The target is a YugN-like family protein.

Target sequence: MKFEESGIEGLTADLNRLDDIMENEGFVRAGQWDYERVTYDRKFDMVEGRFYLRVFGYAIEGDVGARRAVIKLMTPLLGKYYYPHGVEYGEDEHFPPQLLKTSKTVLNSIKEKVSALEV

Starting nanobody binder, numbered sequentially along the chain: QVQLQESGGGLVQAGGSLRLSCAVSGITGRIEFMYWYRQAPGKQRELVAIILYSGITMYADSAKGRFTISRDNTKNTVYLQMDNLKPEDTAVYYCNAVDSVGSYWGQGTQVTVSS

Predicted complex (target, then binder):
């Protein structure tokens, strides 16, 4: 599921400040993929299953391995984990209504915090 | 032994089109993320597009509306359709595949757009 109306896509932030915001919102940095991108994951363990709210970003100045990098954010995704093959983000996936509500609240909080850094 | 083979690069006039391919071999699990990146001379490598195993796509601003990423999971192949090419699109284009174990890069294919 894509959150195209979250207002997050296209926002930019310094990597160190972005990491602080995302950590405070319960996200962790997934993997060490390369120096050109970040992925932030927040896990939700529910009776209905395990879900991930993911926020992607890519470097537009510097790189992820450097102390100073500017990250542009992409459209957030919500997906369900299916052991052992991974997370499914399809449009026809069922998500608990409380999870959708929480995800929108979390994304709005991120939007507000990241937007405040642009000044 | 993961190997990525890009193809389809070349010289094209501005306004033209190219289709890049990247075949991935040697992976024993599913490829969660497939990417196209590019690097112009004297510039840092930049994201072009992402496609997930599910078929969800995301694009950098420079690619939106002109480029289309797609994948064939049965062949472990990712494609980049590039339309309305501009001289600014001149770069080496790299494919990148990411599974649960690691991140794997191809050697790149040159795209040159003449005015």
């Amino acid at each position: 599921m894509k959150f195209e109306e979250s207002g997050i896509e296209g926002l930019t932030a310094d990597l160190n400040r972005l990491d602080d915001i995302m950590e405070n919102e319960g996200f962790v940095r997934a993997g060490q993929w390369d120096y050109e991108r970040v992925t932030y994951d927040r896990k939700f363990d529910m009776v209905e299953g395990r879900f991930y709210l993911r926020v992607f970003g890519y470097a537009i100045e510097g790189d992820v391995g450097a102390r100073r990098a500017v990250i542009k954010l992409m459209t957030p995704l919500l997906g369900k984990y299916y052991y052992p093959h991974g997370v499914e983000y399809g449009e026809d996936e069922h998500f608990p209504p409380q999870l959708l509500k929480t995800s929108k609240t979390v994304l709005n909080s991120i939007k507000e915090k990241v937007s405040a850094l642009e000044v | 032994q993961v190997q990525l083979q890009e193809s389809g690069g070349g010289l094209v006039q501005a306004g033209g089109s190219l289709r890049l391919s990247c075949a991935v071999s040697g992976i024993t699990g599913r490829i969660e993320f497939m990417y196209w990146y590019r690097q112009a001379p004297g510039k840092q490598r930049e994201l072009v597009a992402i496609i997930l195993y599910s078929g969800i796509t995301m694009y950098a601003d420079s690619a939106k509306g002109r480029f289309t990423i797609s994948r064939d999971n049965t062949k472990n192949t990712v494609y980049l359709q590039m339309d309305n090419l501009k001289p600014e699109d001149t770069a080496v284009y790299y494919c990148n595949a990411v599974d649960s174990v690691g991140s794997y890069w191809g050697q790149g294919t040159q795209v040159t757009v003449s005015s």

All structures and binding outcomes here are computed predictions, not measurements.

With N96Y, would the binder hold the target more firmly? No, it is predicted to hold far less firmly. In the binder's CDR3, N96 hydrogen-bonds to target R37. Tyrosine replaces that small amide with a bulky ring, which probably disrupts the bond and crowds the arginine, although the variant cannot be placed reliably enough to tell. The starting design stays.

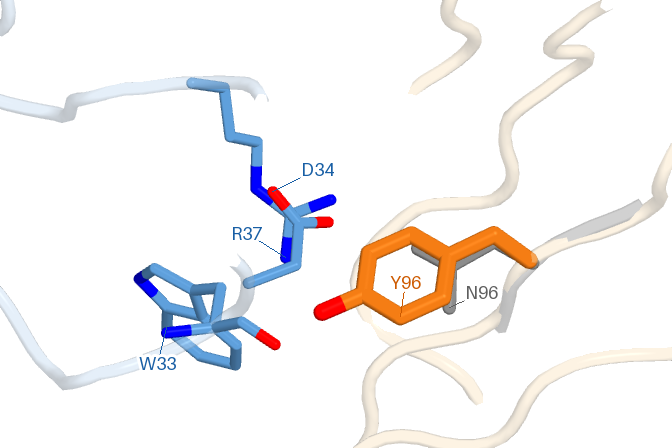
N96Y is laid onto the earlier pose, with the old side chain gray, the new one orange, and target W33, D34 and R37 blue. Only one of the repeated predictions is pictured each time, with dashes for its possible hydrogen bonds; the text counts only contacts that most of the models share.

Is F33R better, worse or a tie? Its predicted binding is worse. The binder's F33, in CDR1, rests against target F56, whereas the arginine variant finds no convincing fit. A likely reason is that it trades an aromatic contact for a positive charge near target R54. The change is dropped.

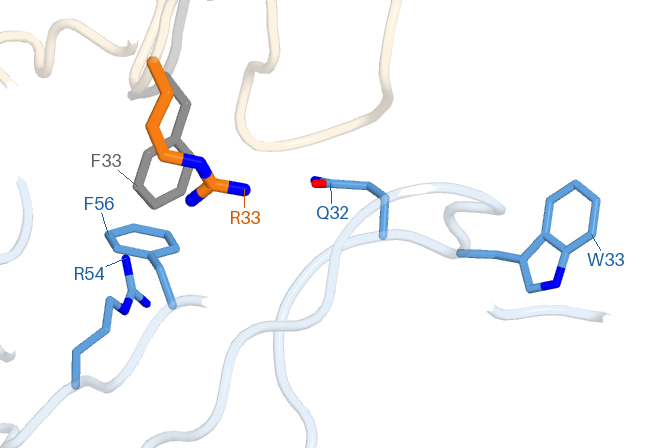
F33R is shown with target Q32, W33, R54 and F56.

Would Y53P help or hurt the interaction? It is predicted to help. Neither tyrosine nor proline makes a steady target contact at this CDR2 position, but nearby, binder I50 gains contact with target F56 and binder I56 with target K2. Proline restricts the backbone, so it may shape the loop in a way that helps its neighbors pack. This variant becomes the best design so far.

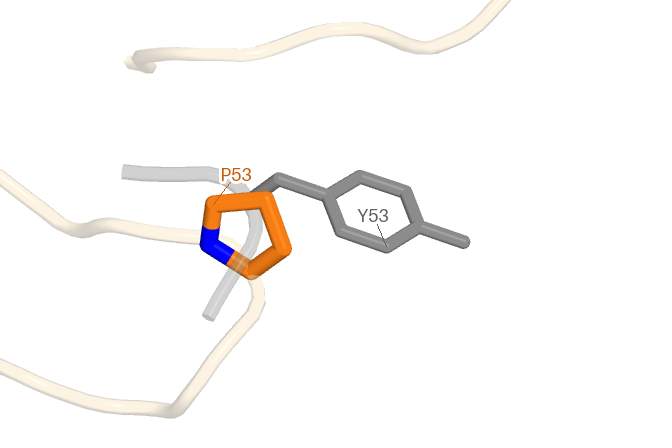
Y53P is shown with no target residue close enough to be drawn.

Does I50F+L52Q+I56Y+G102R strengthen binding? No, modelled binding gets much weaker. Beforehand, the binder's I50 lies against target F56, its L52 against target Y89, and its I56 against target K2 and Y89. In CDR3, binder G102 only grazes target Q32.

The variant has no dependable placement. Larger rings could overfill the CDR2 contact patch, glutamine makes it more polar, and arginine adds bulk and charge to CDR3. No single change can be blamed, and none is kept.

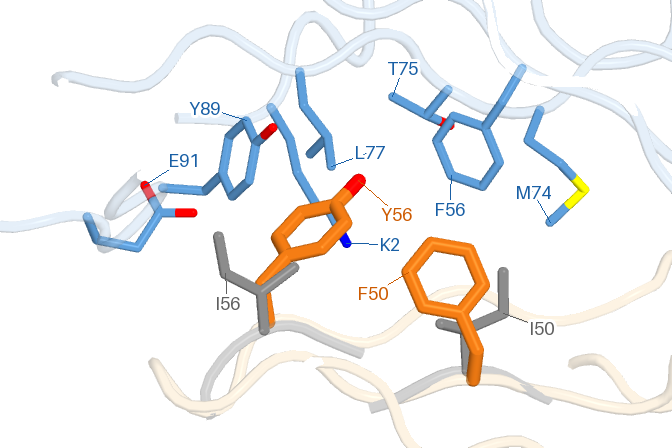
I56Y and I50F are laid onto the earlier pose among target K2, F56, M74, L77 and Y89.

How does L52E+I56P+N96D+V98L compare: better, worse or tied? Far worse, by prediction, and the set is discarded. The changes replace binder L52 and I56, which cover target Y89, along with binder N96 and V98, which respectively bond to and skim target R37. No trustworthy complex emerges. Aspartate might suit the target's arginine, but any benefit could be swamped by a charge and a backbone constraint in the hydrophobic part of CDR2.

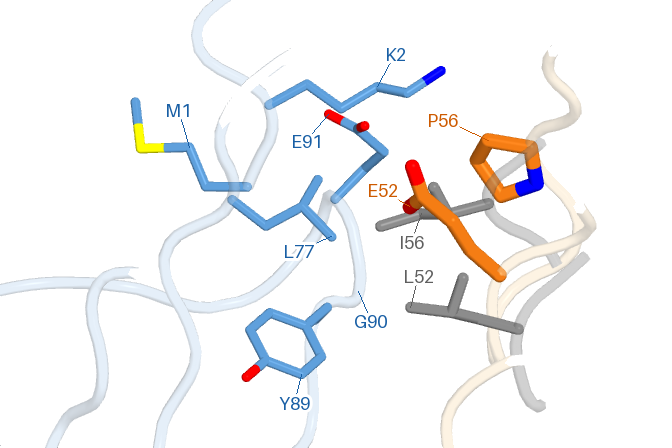
I56P and L52E appear with target K2, L77, Y89 and E91.

Given F33H+S54G+M58L+V98D, would the binder grip more firmly? Yes, a firmer grip is predicted. Binder V98 hardly reaches target R37, but D98 forms a salt bridge with it. Binder F33, which in the best design so far leans on target R54, becomes a histidine that hydrogen-bonds to R54 and lies against target F56. Histidine offers both a flat ring and a polar edge, which suits these mixed neighbors.

In CDR2, binder M58 touches target K2, F56 and L77, while L58 touches target F56 and M74. Binder position 54 remains peripheral. Elsewhere, binder I50, L52 and A60 gain contacts with target M74, F56 and Y58 respectively, and binder Y37 stops packing against target R37. Better pairing with the target's arginines is a plausible source of the gain, though no change is isolated. All four are carried forward.

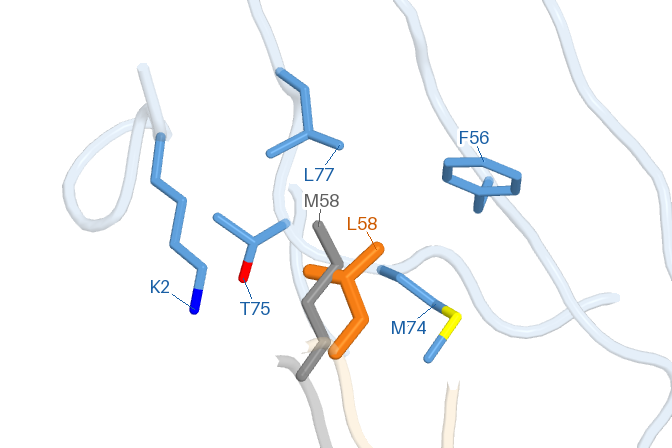
M58L is shown among target K2, F56, M74, T75 and L77.

Would P53Y+G54S+I56V+D99S help or hurt? Neither, really, in the prediction. Binder P53 by now touches target Y89, while the restored tyrosine only brushes target E88. Binder V56 keeps target K2 and Y89 but gives up L77, and binder L52 loses target F56. Binder positions 54 and 99 make only glancing contact before and after.

These losses do not explain the tie. The earlier benefit of proline may depend on its surroundings, or the other changes may offset its removal. The best design so far keeps P53 and G54 and takes none of this set.

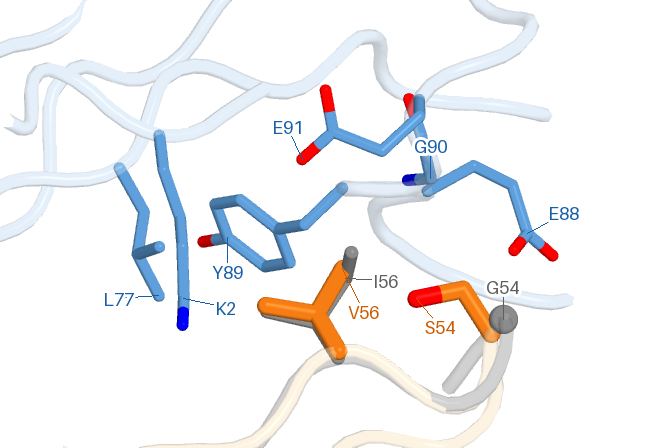
I56V and G54S appear beside target K2, L77, E88, Y89 and G90.

Does Y35R strengthen the binder's hold? No, the predicted hold becomes far weaker. Binder Y35, in CDR1, both packs against target R37 and hydrogen-bonds to it. Arginine here would set one positive charge beside another, which probably explains why the variant settles into no clear binding position. Tyrosine stays.

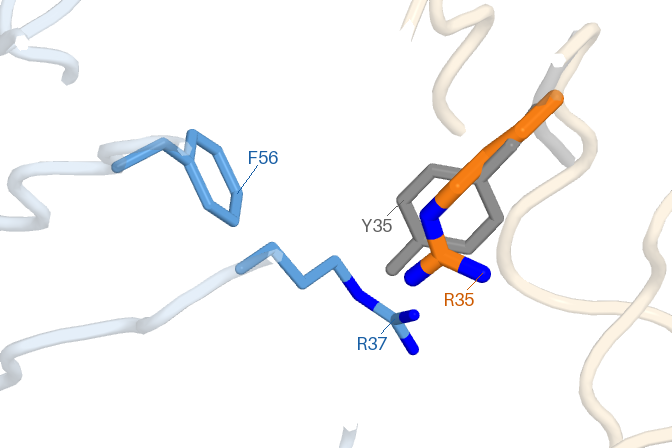
Y35R is shown with target R37 and F56.

Does L52V count as better, worse or a tie? Better, as computed. At this CDR2 position, valine touches the same target residues as leucine: F56, L77 and Y89. The new contact is elsewhere, a hydrogen bond from binder H33 to target Y89. The shorter side chain may preserve the hydrophobic patch while letting those two residues approach each other. V52 joins the best design so far.

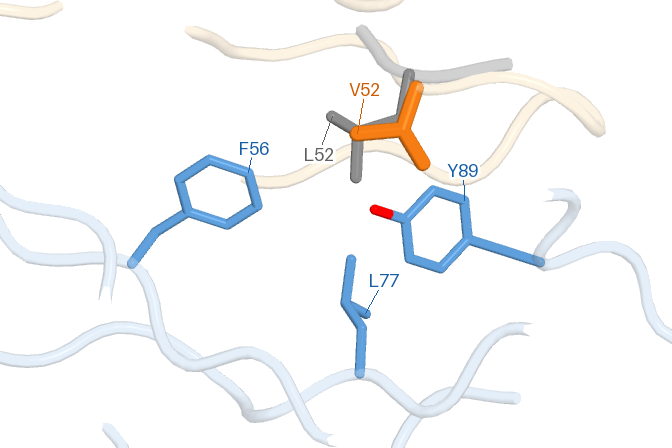
L52V is shown against target F56, L77 and Y89.

Would a binder carrying R30Q+L58A+D98R+S103E hold on more tightly? No, it is expected to hold much less tightly. Binder R30, in CDR1, hydrogen-bonds to the backbone of target H85 and V87, rests on H85 and forms a salt bridge with target E88. Binder L58 nestles among target F56, M74, T75 and L77. Binder D98 pairs with target R37, which binder S103 scarcely reaches.

The variant's own contacts are too uncertain to read. Removing the charge at 30, shrinking 58 and reversing the charge at 98 could each do harm, but this step cannot separate them. The set is left behind.

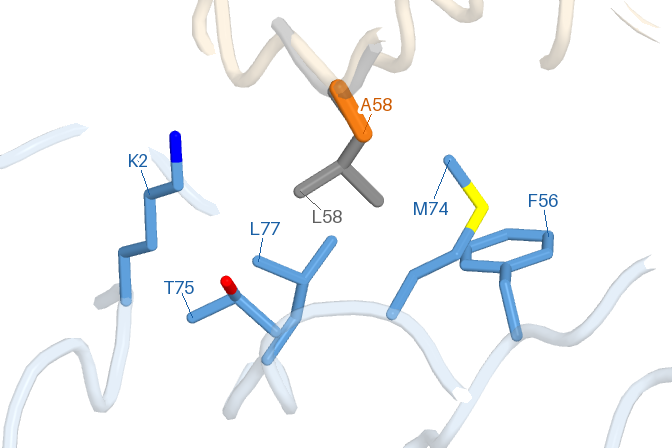
L58A is laid onto the earlier pose beside target K2, F56, M74, T75 and L77.

Would Y35I help or hurt the interaction? Neither, as predicted binding is about the same. In the best design so far, binder Y35 packs against target R37 without its earlier hydrogen bond, and isoleucine packs there too. Binder H33 trades its hydrogen bond to target Y89 for one to target R37, binder P53 gains a backbone hydrogen bond with target Y89, and binder D98 meets target Q32. The ring appears dispensable, but the rearrangement brings no net gain, so Y35 remains.

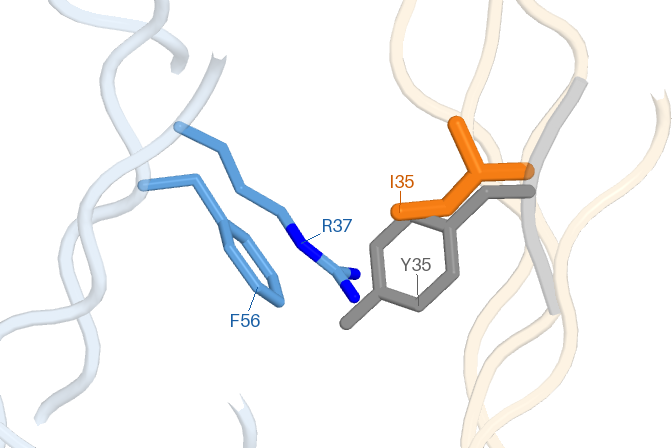
Y35I appears next to target R37 and F56.

Does I56V on its own strengthen binding? No, computed binding stays about the same. Like isoleucine, valine at this CDR2 position covers target L77 and Y89. It also touches target K2, and binder P53 gains a backbone hydrogen bond to target Y89. Either branched hydrophobic side chain seems sufficient, and I56 is retained.

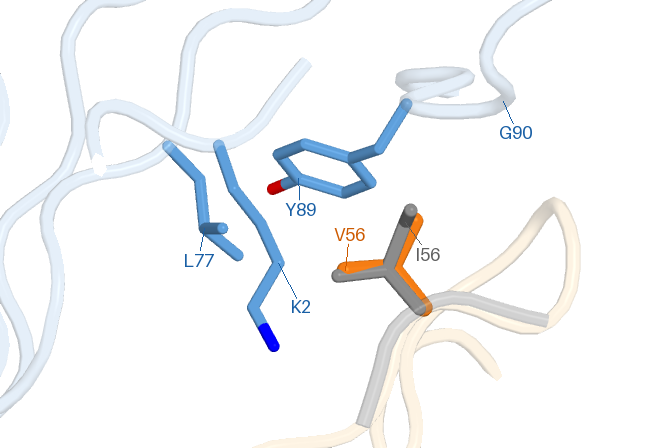
I56V is shown with target K2, L77, Y89 and G90.

Is Y35F a gain, a loss or a tie? It is a predicted tie. Phenylalanine lacks the tyrosine hydroxyl but lies against target R37 just as binder Y35 does. Together with the isoleucine and arginine variants, this suggests that the position needs an uncharged packing surface more than a hydrogen bond. The change is not adopted.

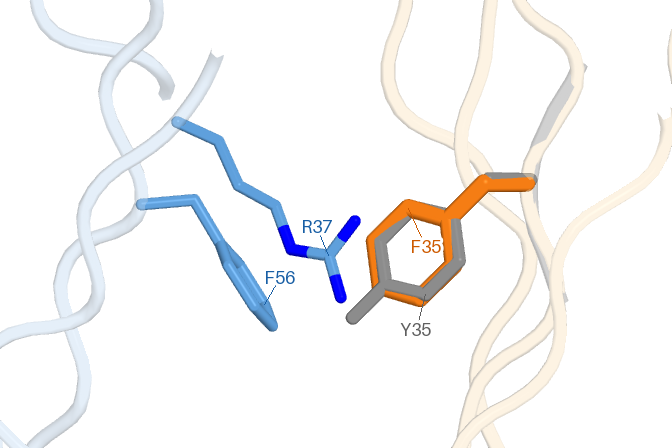
Y35F is drawn beside target R37 and F56.

With G54N, would the binder hold the target more firmly? No, about as firmly as before, by prediction. Binder G54, in CDR2, only skims target E88 and G90, whereas asparagine rests against target Y89 and G90. Binder Y37 regains its packing against target R37, but binder V52 loses target F56 and L77. The gains and losses may cancel, and glycine stays.

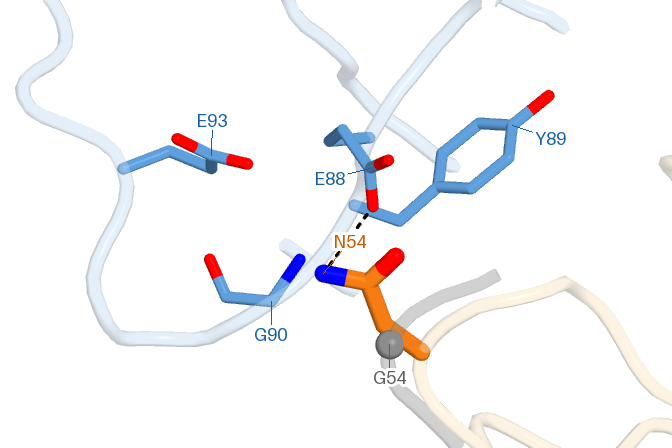
G54N is shown near target E88, Y89, G90 and E93.

Would S103E alone help or hurt? Neither, really, in modelled binding. Binder S103, in CDR3, has only a faint contact with target R37. Glutamate forms a salt bridge with that arginine and lies against target W33, but it also comes close to the negative charge of target D34. Repulsion may offset the attraction, so a new salt bridge has to be judged with its neighbors. Serine is kept.

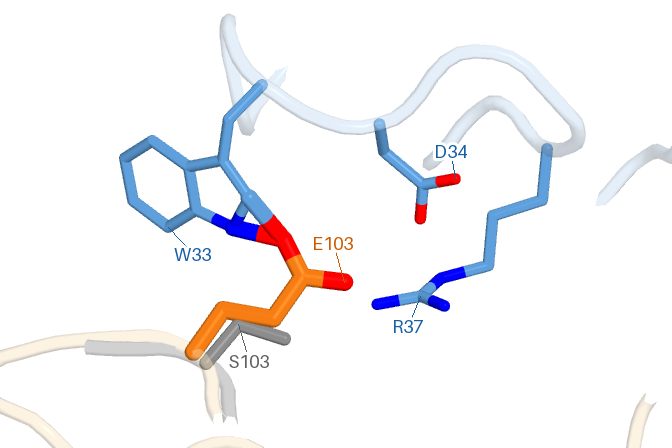
S103E appears with target W33, D34 and R37.

Does P53K+I56K+N96R+S103T strengthen the interaction? No, it is predicted to weaken it greatly. Beforehand, binder P53 and I56 both touch target Y89, with I56 also reaching target L77. Binder N96 hydrogen-bonds to target R37, and binder S103 grazes it. The variant cannot be positioned with confidence. Lysines probably suit the hydrophobic patch poorly, especially near target K2, and an arginine at 96 would face another arginine. Their separate effects are unknown, and none of the changes is kept.

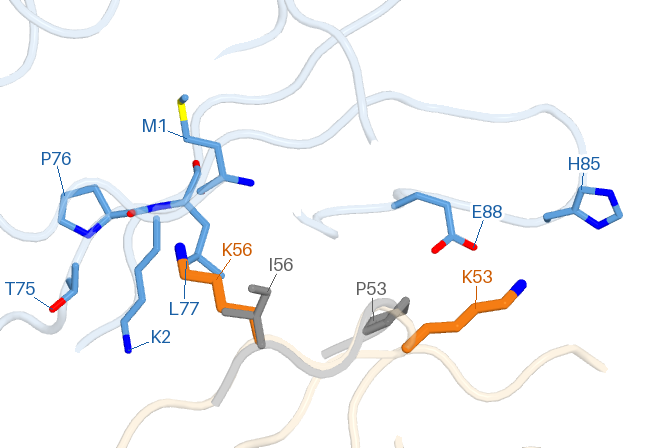
I56K and P53K are laid onto the earlier pose near target K2, L77, H85 and E88.

The best design overall carries F33H+L52V+Y53P+S54G+M58L+V98D. It is predicted to bind far better than the starting nanobody, with moderate confidence in the modelled interface.

Its sequence is: QVQLQESGGGLVQAGGSLRLSCAVSGITGRIEHMYWYRQAPGKQRELVAIIVPGGITLYADSAKGRFTISRDNTKNTVYLQMDNLKPEDTAVYYCNADDSVGSYWGQGTQVTVSS

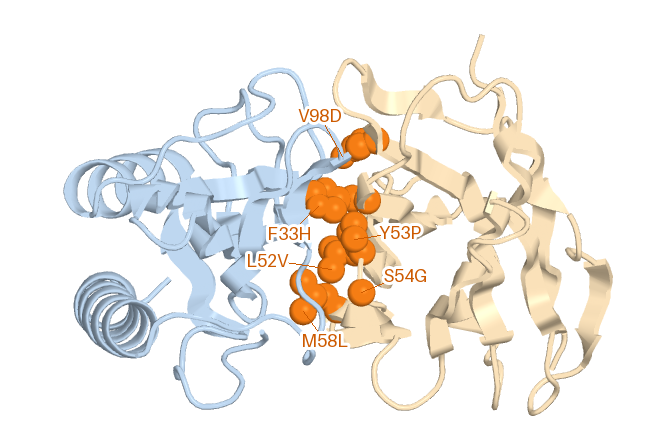
The whole final complex shows the target in pale blue and the binder in pale orange, with side chains that differ from the start as orange spheres.

The predictions favor a binder that complements target R37 with an acid at binder position 98, a small hydrogen-bonding asparagine at 96, and an uncharged packing residue at 35, where tyrosine, phenylalanine and isoleucine serve about equally. Histidine at binder position 33 fits between target R54, F56 and Y89, although it and D98 arrive together in a group of changes and neither is tested alone.

Over the target's F56, M74, L77 and Y89, the predictions favor compact hydrophobic side chains in CDR2: I50, V52, isoleucine or valine at 56, and L58. Proline at binder position 53 helps in at least one setting, while binder positions 54 and 103 tolerate some variation. Around this core, the best design keeps binder R30, R45, D61 and K64 paired with target E88, E36, K72 and E9 respectively, and framework L47 against target Y58 and M74.

The clearest things to avoid, by prediction, are arginine at binder position 33 or 35 and a bulky ring at 96. Grouped changes also argue, less directly, against positive charge at binder position 96 or 98, against charges or large rings in the hydrophobic CDR2 patch, and against stripping away the contacts of binder R30 and L58.